# Reading a minibinder interface on D-alanine aminotransferase

A leucine on a surface helix marks this site on D-alanine aminotransferase. More leucines lie beside it, and the surrounding strands and loops offer backbone groups for hydrogen bonding.

Target sequence: MLDIGYLNGRFSPLEEIKISPDDRGFLFGDGVYEVIRTYHGVPAFWCEHFARLGRSAREIQLIFSLEQTDFHRLLITGIQQSGYQEGKIYIQVTRGVAPREHFFPQNGDPTVFMSFRKMSALPTEVCQKGVSVITLPDNRWGRCDIKSLNLLPNVLAKQKAREAKAFEGIFVKDGWVTEGATSNIFSVKDGVIRTPERNHLVLAGVTQQQVVTLAQAKGWEVQFGPISLLELLQSDEVFLVGTTIEVLPVIQVNGSPILEGKPGPISTALQQKFSSYVSGLTLSETL

Starting minibinder, 64 residues: GLTEEEMERRAEALLQKFTQAGDRGSAFAKAFYKTIHNATKDGRSNKELLEALIELIEEHERNN

Backbone model:
């Protein structure tokens, strides 16, 4: 088993990949990315991730030539070469190598990069007991609906969470909860599940949508709409979702327990339903 | 008198200030969070919570 890289048409050991210092992703963060988790060799939700990669690229006027069937074939090839059954695929498309100028290059070729790495699961204890989070001012840019490489605020937020011995930093803008540094957030109050509205401050999560679908299939009410920090603190349950964390209960915010300070029944059921769903994925269901 | 909306806005503005790392652990911030938690656990109405929070804010302002 080996970490594998893909760069512009060629697979190789990841450690052999070389990126030009003049790549605009390095110089400007001029690119977009996606992360896909592999379960038993199957790239979960790869169609949805591919669609969002395309949308993110279009929003920054980044044109790259990669069809859906070719994308899927690249994923399968990289998974197979790596040998990882439980893995994480990082995909990044930049505007490519060009002279350092802020405006777009006329004849640039986009850089398409992928890495195929082993994924360590969260400890079972963490998943079962839930996590603590802190809140932070949302000082990101105004297009967080684009999955761009502009992640310095997210990096700083995760570092502050780590220093506070919290799992995640939750962004709050003018009293309104937006999202975690690496996750979407849900609240539950009186049996109603809420998650912040999809706008320019919130990335439309692939896992978020799958959890919404699972909740609706159970007959549970799900609302997209504003959640104030005060409302979040009054919740019966809070949980995070994301590609690498799946569904993760939050039991404490800024040192304050959520209700009883334990994972709630809706969070736990969704965590179990999501886990069962991805455990049953096959290659034919992802085609 | 303050409307429920105005009380909520004032409480949320103060929670925003507690989002700052240094203030998050102050005795006043902890009392504020504890008031919210206890009211939620006890099933109190939003109006009862907001009145308690406003009273806590006013007491803090008198003492500081």
């Amino acid at each position: 088993m080996l970490d594998i890289g893909y760069l512009n048409g060629r697979f190789s050991p990841l450690e052999e990949i070389k990126i030009s210092p003049d790549d605009r992703g390095f110089l400007f963060g001029d690119g977009v990315y996606e992360v896909i988790r592999t379960y038993h060799g199957v790239p979960a939700f790869w169609c949805e991730h591919f669609a969002r990669l395309g949308r993110s690229a279009r929003e920054i006027q980044l044109i790259f030539s990669l069809e859906q069937t070719d994308f899927h074939r690249l994923l399968i090839t990289g998974i197979q070469q790596s040998g990882y059954q439980e893995g994480k695929i990082y995909i990044q498309v930049t505007r490519g190598v060009a002279p350092r100028e802020h405006f777009f290059p006329q004849n640039g070729d986009p850089t398409v990069f992928m890495s195929f790495r082993k994924m360590s699961a969260l400890p079972t204890e963490v998943c079962q007991k839930g996590v603590s989070v802190i809140t932070l001012p949302d000082n990101r840019w105004g297009r967080c609906d684009i999955k761009s490489l502009n992640l310095l605020p997210n990096v700083l937020a995760k570092q502050k969470a780590r220093e506070a011995k919290a799992f995640e930093g939750i962004f709050v803008k003018d009293g309104w909860v937006t999202e975690g540094a690496t996750s979407n957030i849900f609240s539950v109050k009186d049996g109603v599940i809420r998650t912040p509205e999809r706008n320019h401050l919130v990335l439309a999560g692939v896992t978020q949508q799958q959890v919404v679908t699972l909740a609706q299939a159970k007959g549970w009410e799900v609302q997209f709409g504003p959640i104030s920090l005060l409302e979040l603190l009054q919740s019966d349950e809070v949980f995070l979702v994301g590609t690498t964390i799946e569904v993760l209960p939050v039991i404490q915010v800024n040192g304050s327990p959520i209700l009883e300070g334990k994972p709630g029944p809706i969070s736990t059921a969704l965590q179990q339903k999501f886990s069962s769903y991805v455990s049953g994925l096959t290659l034919s269901e992802t085609l | 008198g303050l409307t429920e909306e105005e009380m909520e806005r004032r409480a949320e503005a103060l929670l925003q200030k507690f989002t700052q790392a240094g203030d998050r652990g102050s005795a006043f911030a902890k009392a504020f969070y504890k008031t919210i938690h206890n009211a939620t656990k006890d099933g109190r109405s939003n109006k009862e919570l907001l009145e308690a929070l406003i009273e806590l804010i006013e007491e803090h302002e008198r003492n500081n």

Every structure and binding outcome here was computed, not measured in a laboratory. Each step made one change to the parent, meaning the best design up to that point.

## 1. K41G

In terms of predicted binding, K41G was a large setback from the parent. The lysine, on helix 2, had only grazed target L259 and E260, yet with glycine the binder could not be placed reliably. Glycine may have destabilized the helix, and losing a positive charge near E260 may also have hurt.

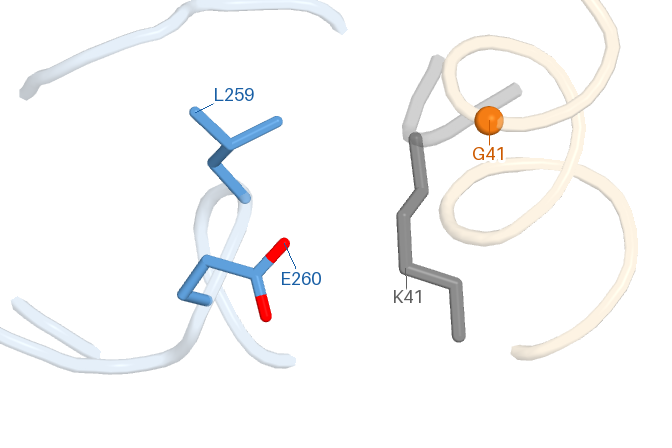
K41G overlaid on the parent's pose near target L259 and E260, with the old side chain gray, the new residue orange and target residues blue. Dashes in these pictures mark polar contacts in a single prediction; some don't hold up in repeat predictions, and the text doesn't count them.

## 2. E12N

In the modelled complex, E12N bound far more favorably and became the parent. The helix 1 glutamate had hydrogen-bonded to target S228 and rested against L230, whereas asparagine bonded to the L230 backbone. Further along, binder Q16 and T19 gained contact with target V172, although binder R24 lost its hydrogen bond to target N254. The shorter, neutral side chain probably let helix 1 seat better.

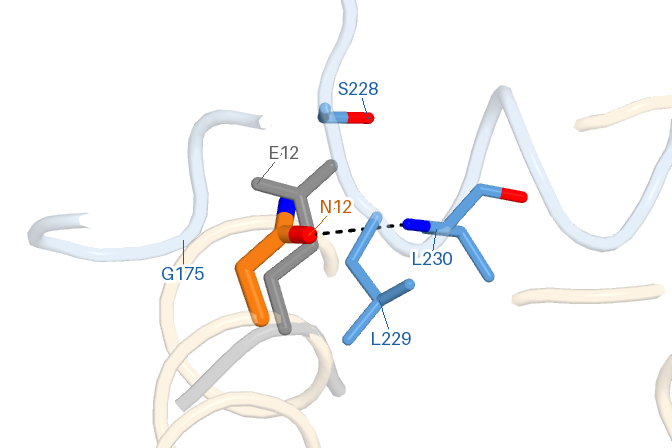
E12N beside target G175, S228, L229 and L230.

## 3. Y33H

Binding-wise, Y33H was predicted to be severely impaired. On helix 2, histidine kept tyrosine's contacts with target L233, N254 and S256, including the N254 hydrogen bond. However, binder Q16 lost its bonds to the target backbone at V172 and D174, even as binder N12 gained contacts. The smaller, more polar ring may have filled the space less well and shifted the binder.

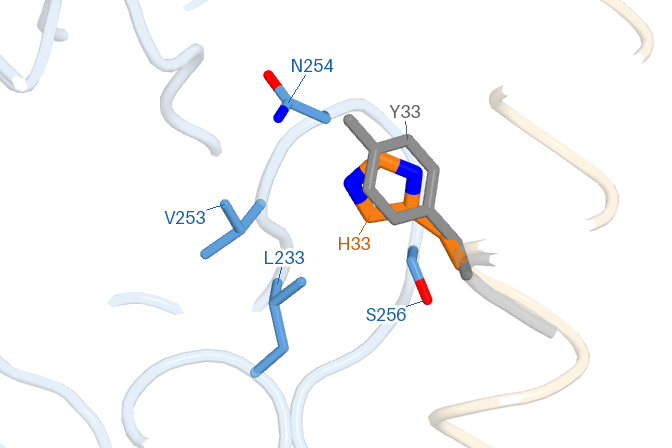
Y33H among target L233, V253, N254 and S256.

## 4. I36L

I36L was expected to make the binder neither tighter nor looser, so isoleucine stayed. Both side chains reached from helix 2 to target L230 and L233, and an added hydrogen bond from binder N46 to target Q234 brought no evident benefit. This greasy patch apparently accepted either branching pattern at the same size.

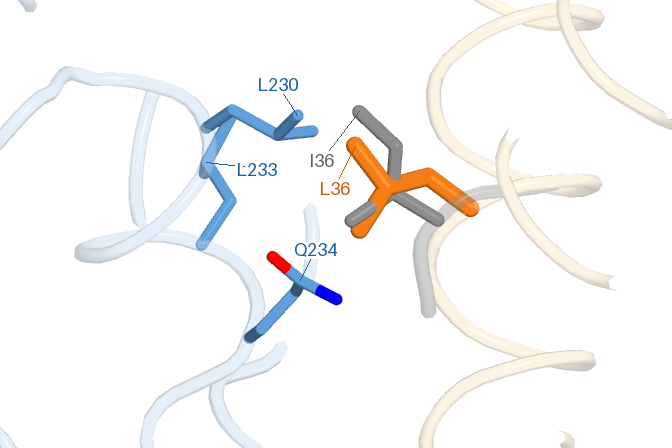
I36L facing target L230, L233 and Q234.

## 5. Q20I

For computed binding, Q20I was neither a gain nor a loss, and it was not kept. Glutamine and isoleucine alike only brushed target P137 from helix 1, so the added hydrophobic surface presumably had little to bury itself against.

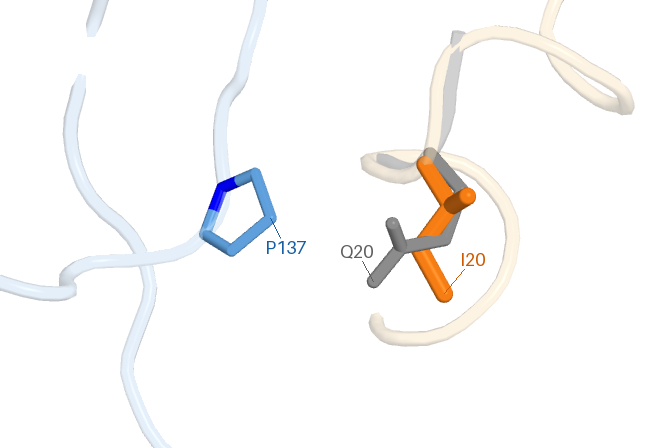
Q20I near target P137.

## 6. Q16R

The Q16R variant bound far less favorably than the parent in the model. From helix 1, glutamine had hydrogen-bonded to the backbone of target V172, D174 and G175 while lying against V172 and K173. Arginine instead met target W176 and formed a salt bridge with E231, with the binder in a different pose. A compact amide, able to both donate and accept hydrogen bonds, seemed to suit that stretch of backbone much better.

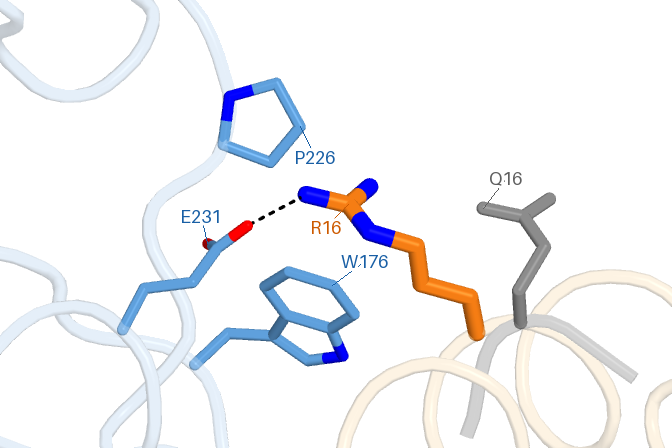
Q16R with the old binder overlaid on the new pose, near target W176, P226 and E231.

## 7. H37W

Predicted binding was essentially unchanged by H37W, and histidine remained. Tryptophan preserved this helix 2 position's contact with target P257 and its hydrogen bond to the L259 backbone, but no longer packed against L259. The larger ring appeared to fit without adding anything useful.

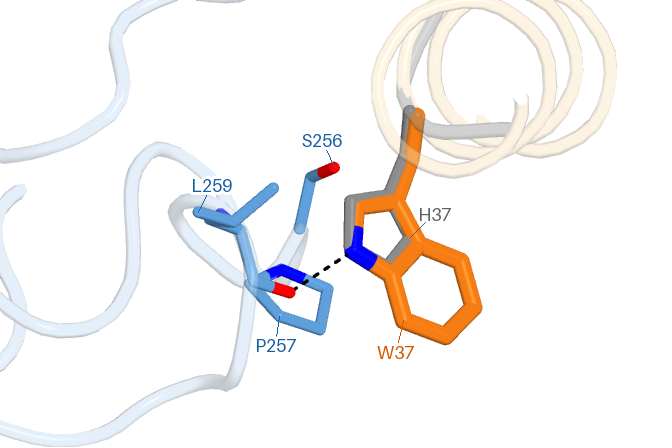
H37W alongside target S256, P257 and L259.

## 8. T19W

T19W was predicted to make a much looser binder. Threonine, on helix 1, had nestled among target T135, L136, P137 and V172, while tryptophan reached only T135 and L136. Binder Q16 also lost target V172, and binder R24 lost target I134. The bulky ring probably propped the helix away from these strands.

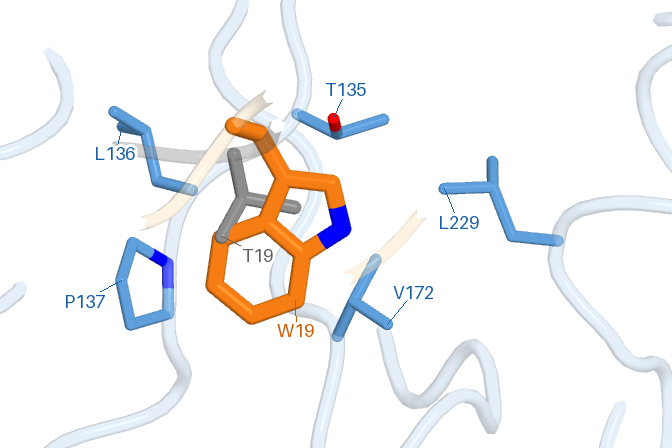
T19W with target T135, L136, P137, V172 and L229.

## 9. L14T

In terms of modelled binding, L14T was an improvement and was carried forward. Neither leucine nor threonine at this helix 1 position touched the target consistently, so the contacts did not explain the gain.

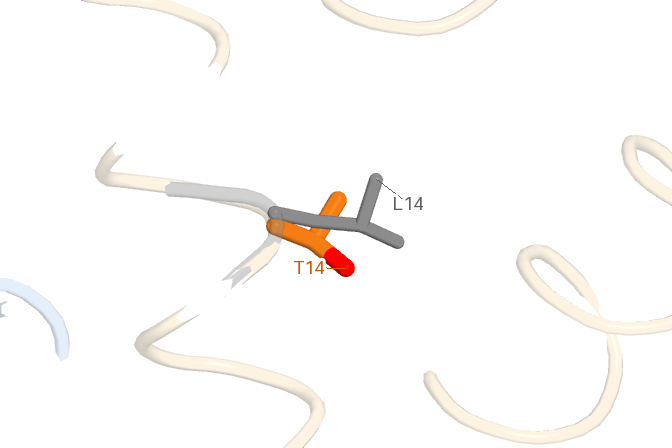
L14T, with no target residue close enough to draw.

## 10. R44K

In the computed complex, R44K bound about as favorably as the parent, which kept its arginine. Neither residue made a lasting target contact from this loop, and the positive charge was conserved. Binder R24 stopped packing against target N254, at no apparent cost.

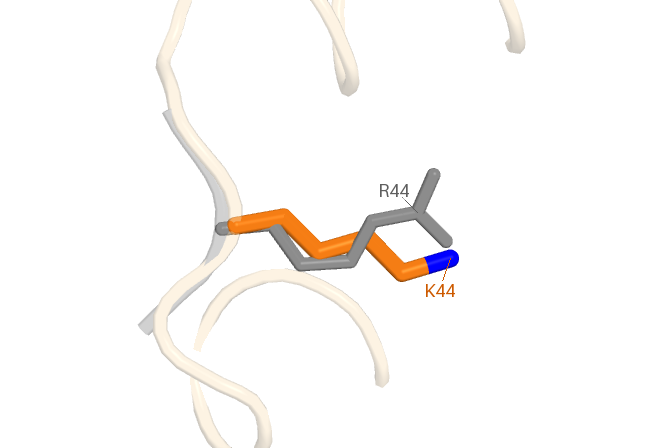
R44K, with no target residue near enough to show.

## 11. E8D

Binding-wise, E8D was predicted to be about the same and was not adopted. The helix 1 glutamate had sat near the similarly negative target E231, while aspartate just skimmed target L230. Binder R24 lost its hydrogen bond to the target T135 backbone. Any relief of repulsion may have been small or offset.

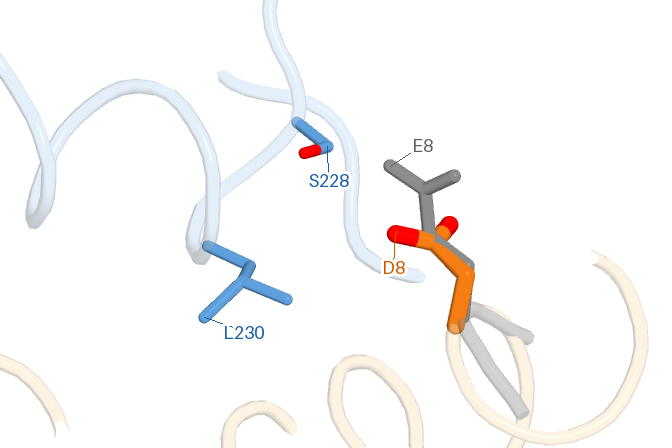
E8D near target S228 and L230.

## 12. L49D

L49D was expected to loosen binding greatly. Leucine had leaned from helix 3 onto target Q234, and the aspartate variant had no dependable docked arrangement. A charge in place of this hydrophobic side chain may have disrupted both that contact and the binder's own helical packing.

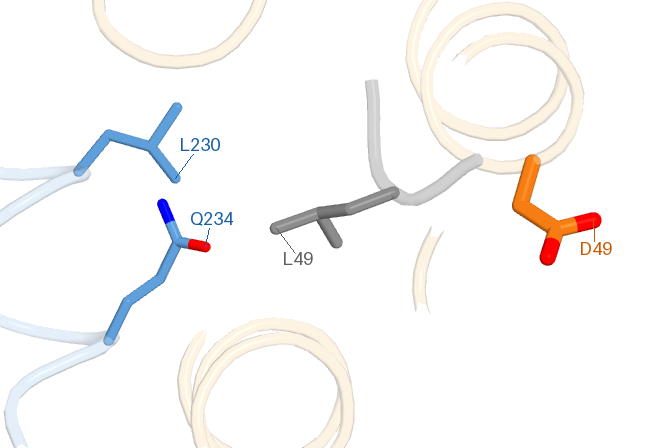
L49D overlaid on the parent's pose beside target L230 and Q234.

## 13. I36W

For predicted binding, I36W was a long way behind the parent. Isoleucine had fitted against target L230 and L233, but tryptophan left the binder's placement uncertain. Since leucine had been tolerated here, excess bulk was the likely problem.

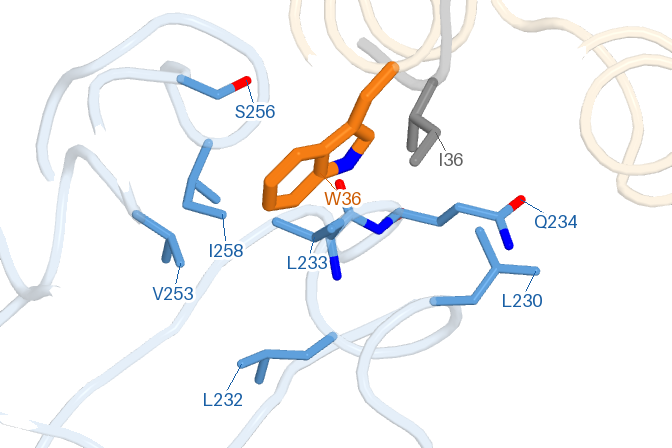
I36W overlaid on the parent's pose, with nearby target residues including L230, L233 and Q234.

## 14. L15A

In the modelled complex, L15A bound far less favorably. This helix 1 leucine had spanned target L229, L230 and L233, whereas alanine reached only L229. A methyl group was presumably too small to cover the hydrophobic patch.

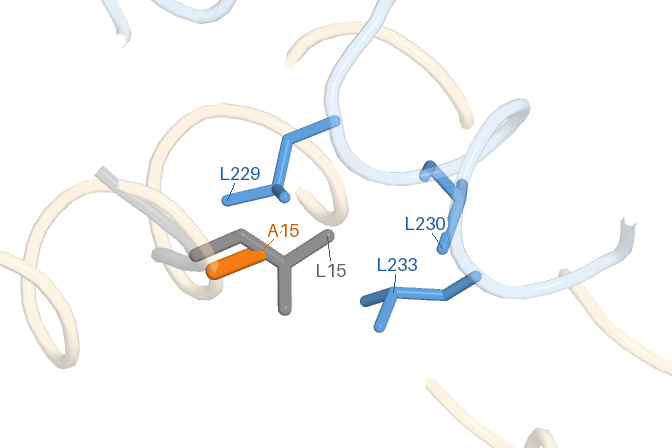
L15A opposite target L229, L230 and L233.

## 15. Q20D

Computed binding was greatly improved by Q20D, and the change was kept. Like glutamine, aspartate made only glancing contact with target P137. Binder T19 gained a hydrogen bond to target T135 and lost contact with V172, while binder R24 lost its bond to the T135 backbone. Because isoleucine had made no difference, aspartate's charge or short polar shape may have mattered, but the contacts did not clearly account for so large a gain.

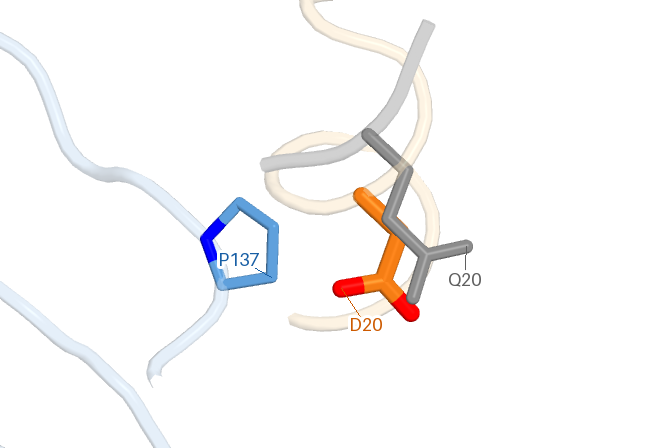
Q20D near target P137.

## The resulting design

The best design combined E12N, L14T and Q20D. It was predicted to bind far better than the start, with a confidently modelled interface.

Final sequence: GLTEEEMERRANATLQKFTDAGDRGSAFAKAFYKTIHNATKDGRSNKELLEALIELIEEHERNN

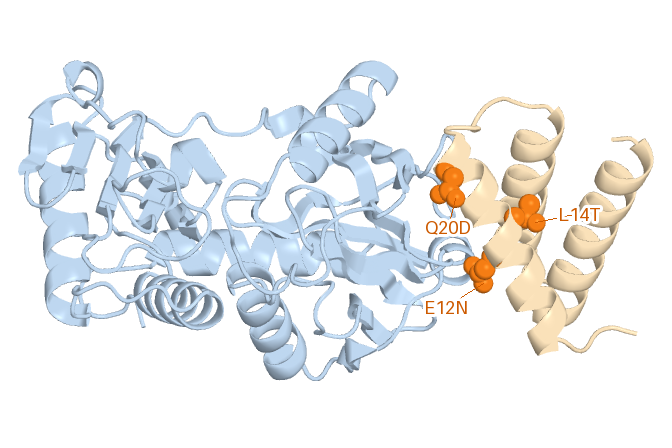
The whole final complex, with the target pale blue, the binder pale orange and the side chains that differ from the start as orange spheres.

## What this target wants

The predictions favored medium-sized aliphatic side chains over the target's L229, L230 and L233 patch: leucine at binder position 15, and isoleucine or leucine at 36. Nearby, they preferred tyrosine to histidine at 33, while 37 accepted histidine or tryptophan.

Along helix 1, they favored compact polar residues: N12 bonding to the target's L229 and L230 backbone, Q16 to its V172, D174 and G175 backbone, and T19 to its T135. Binder T14 and D20 were also preferred, despite little or no direct contact. Binder L49, against target Q234, was worth retaining, as was K41, which formed a salt bridge with target E260 in the final model.

The changes to avoid, by these predictions, were tryptophan at binder position 19 or 36, alanine at 15, arginine at 16, glycine at 41 and aspartate at 49.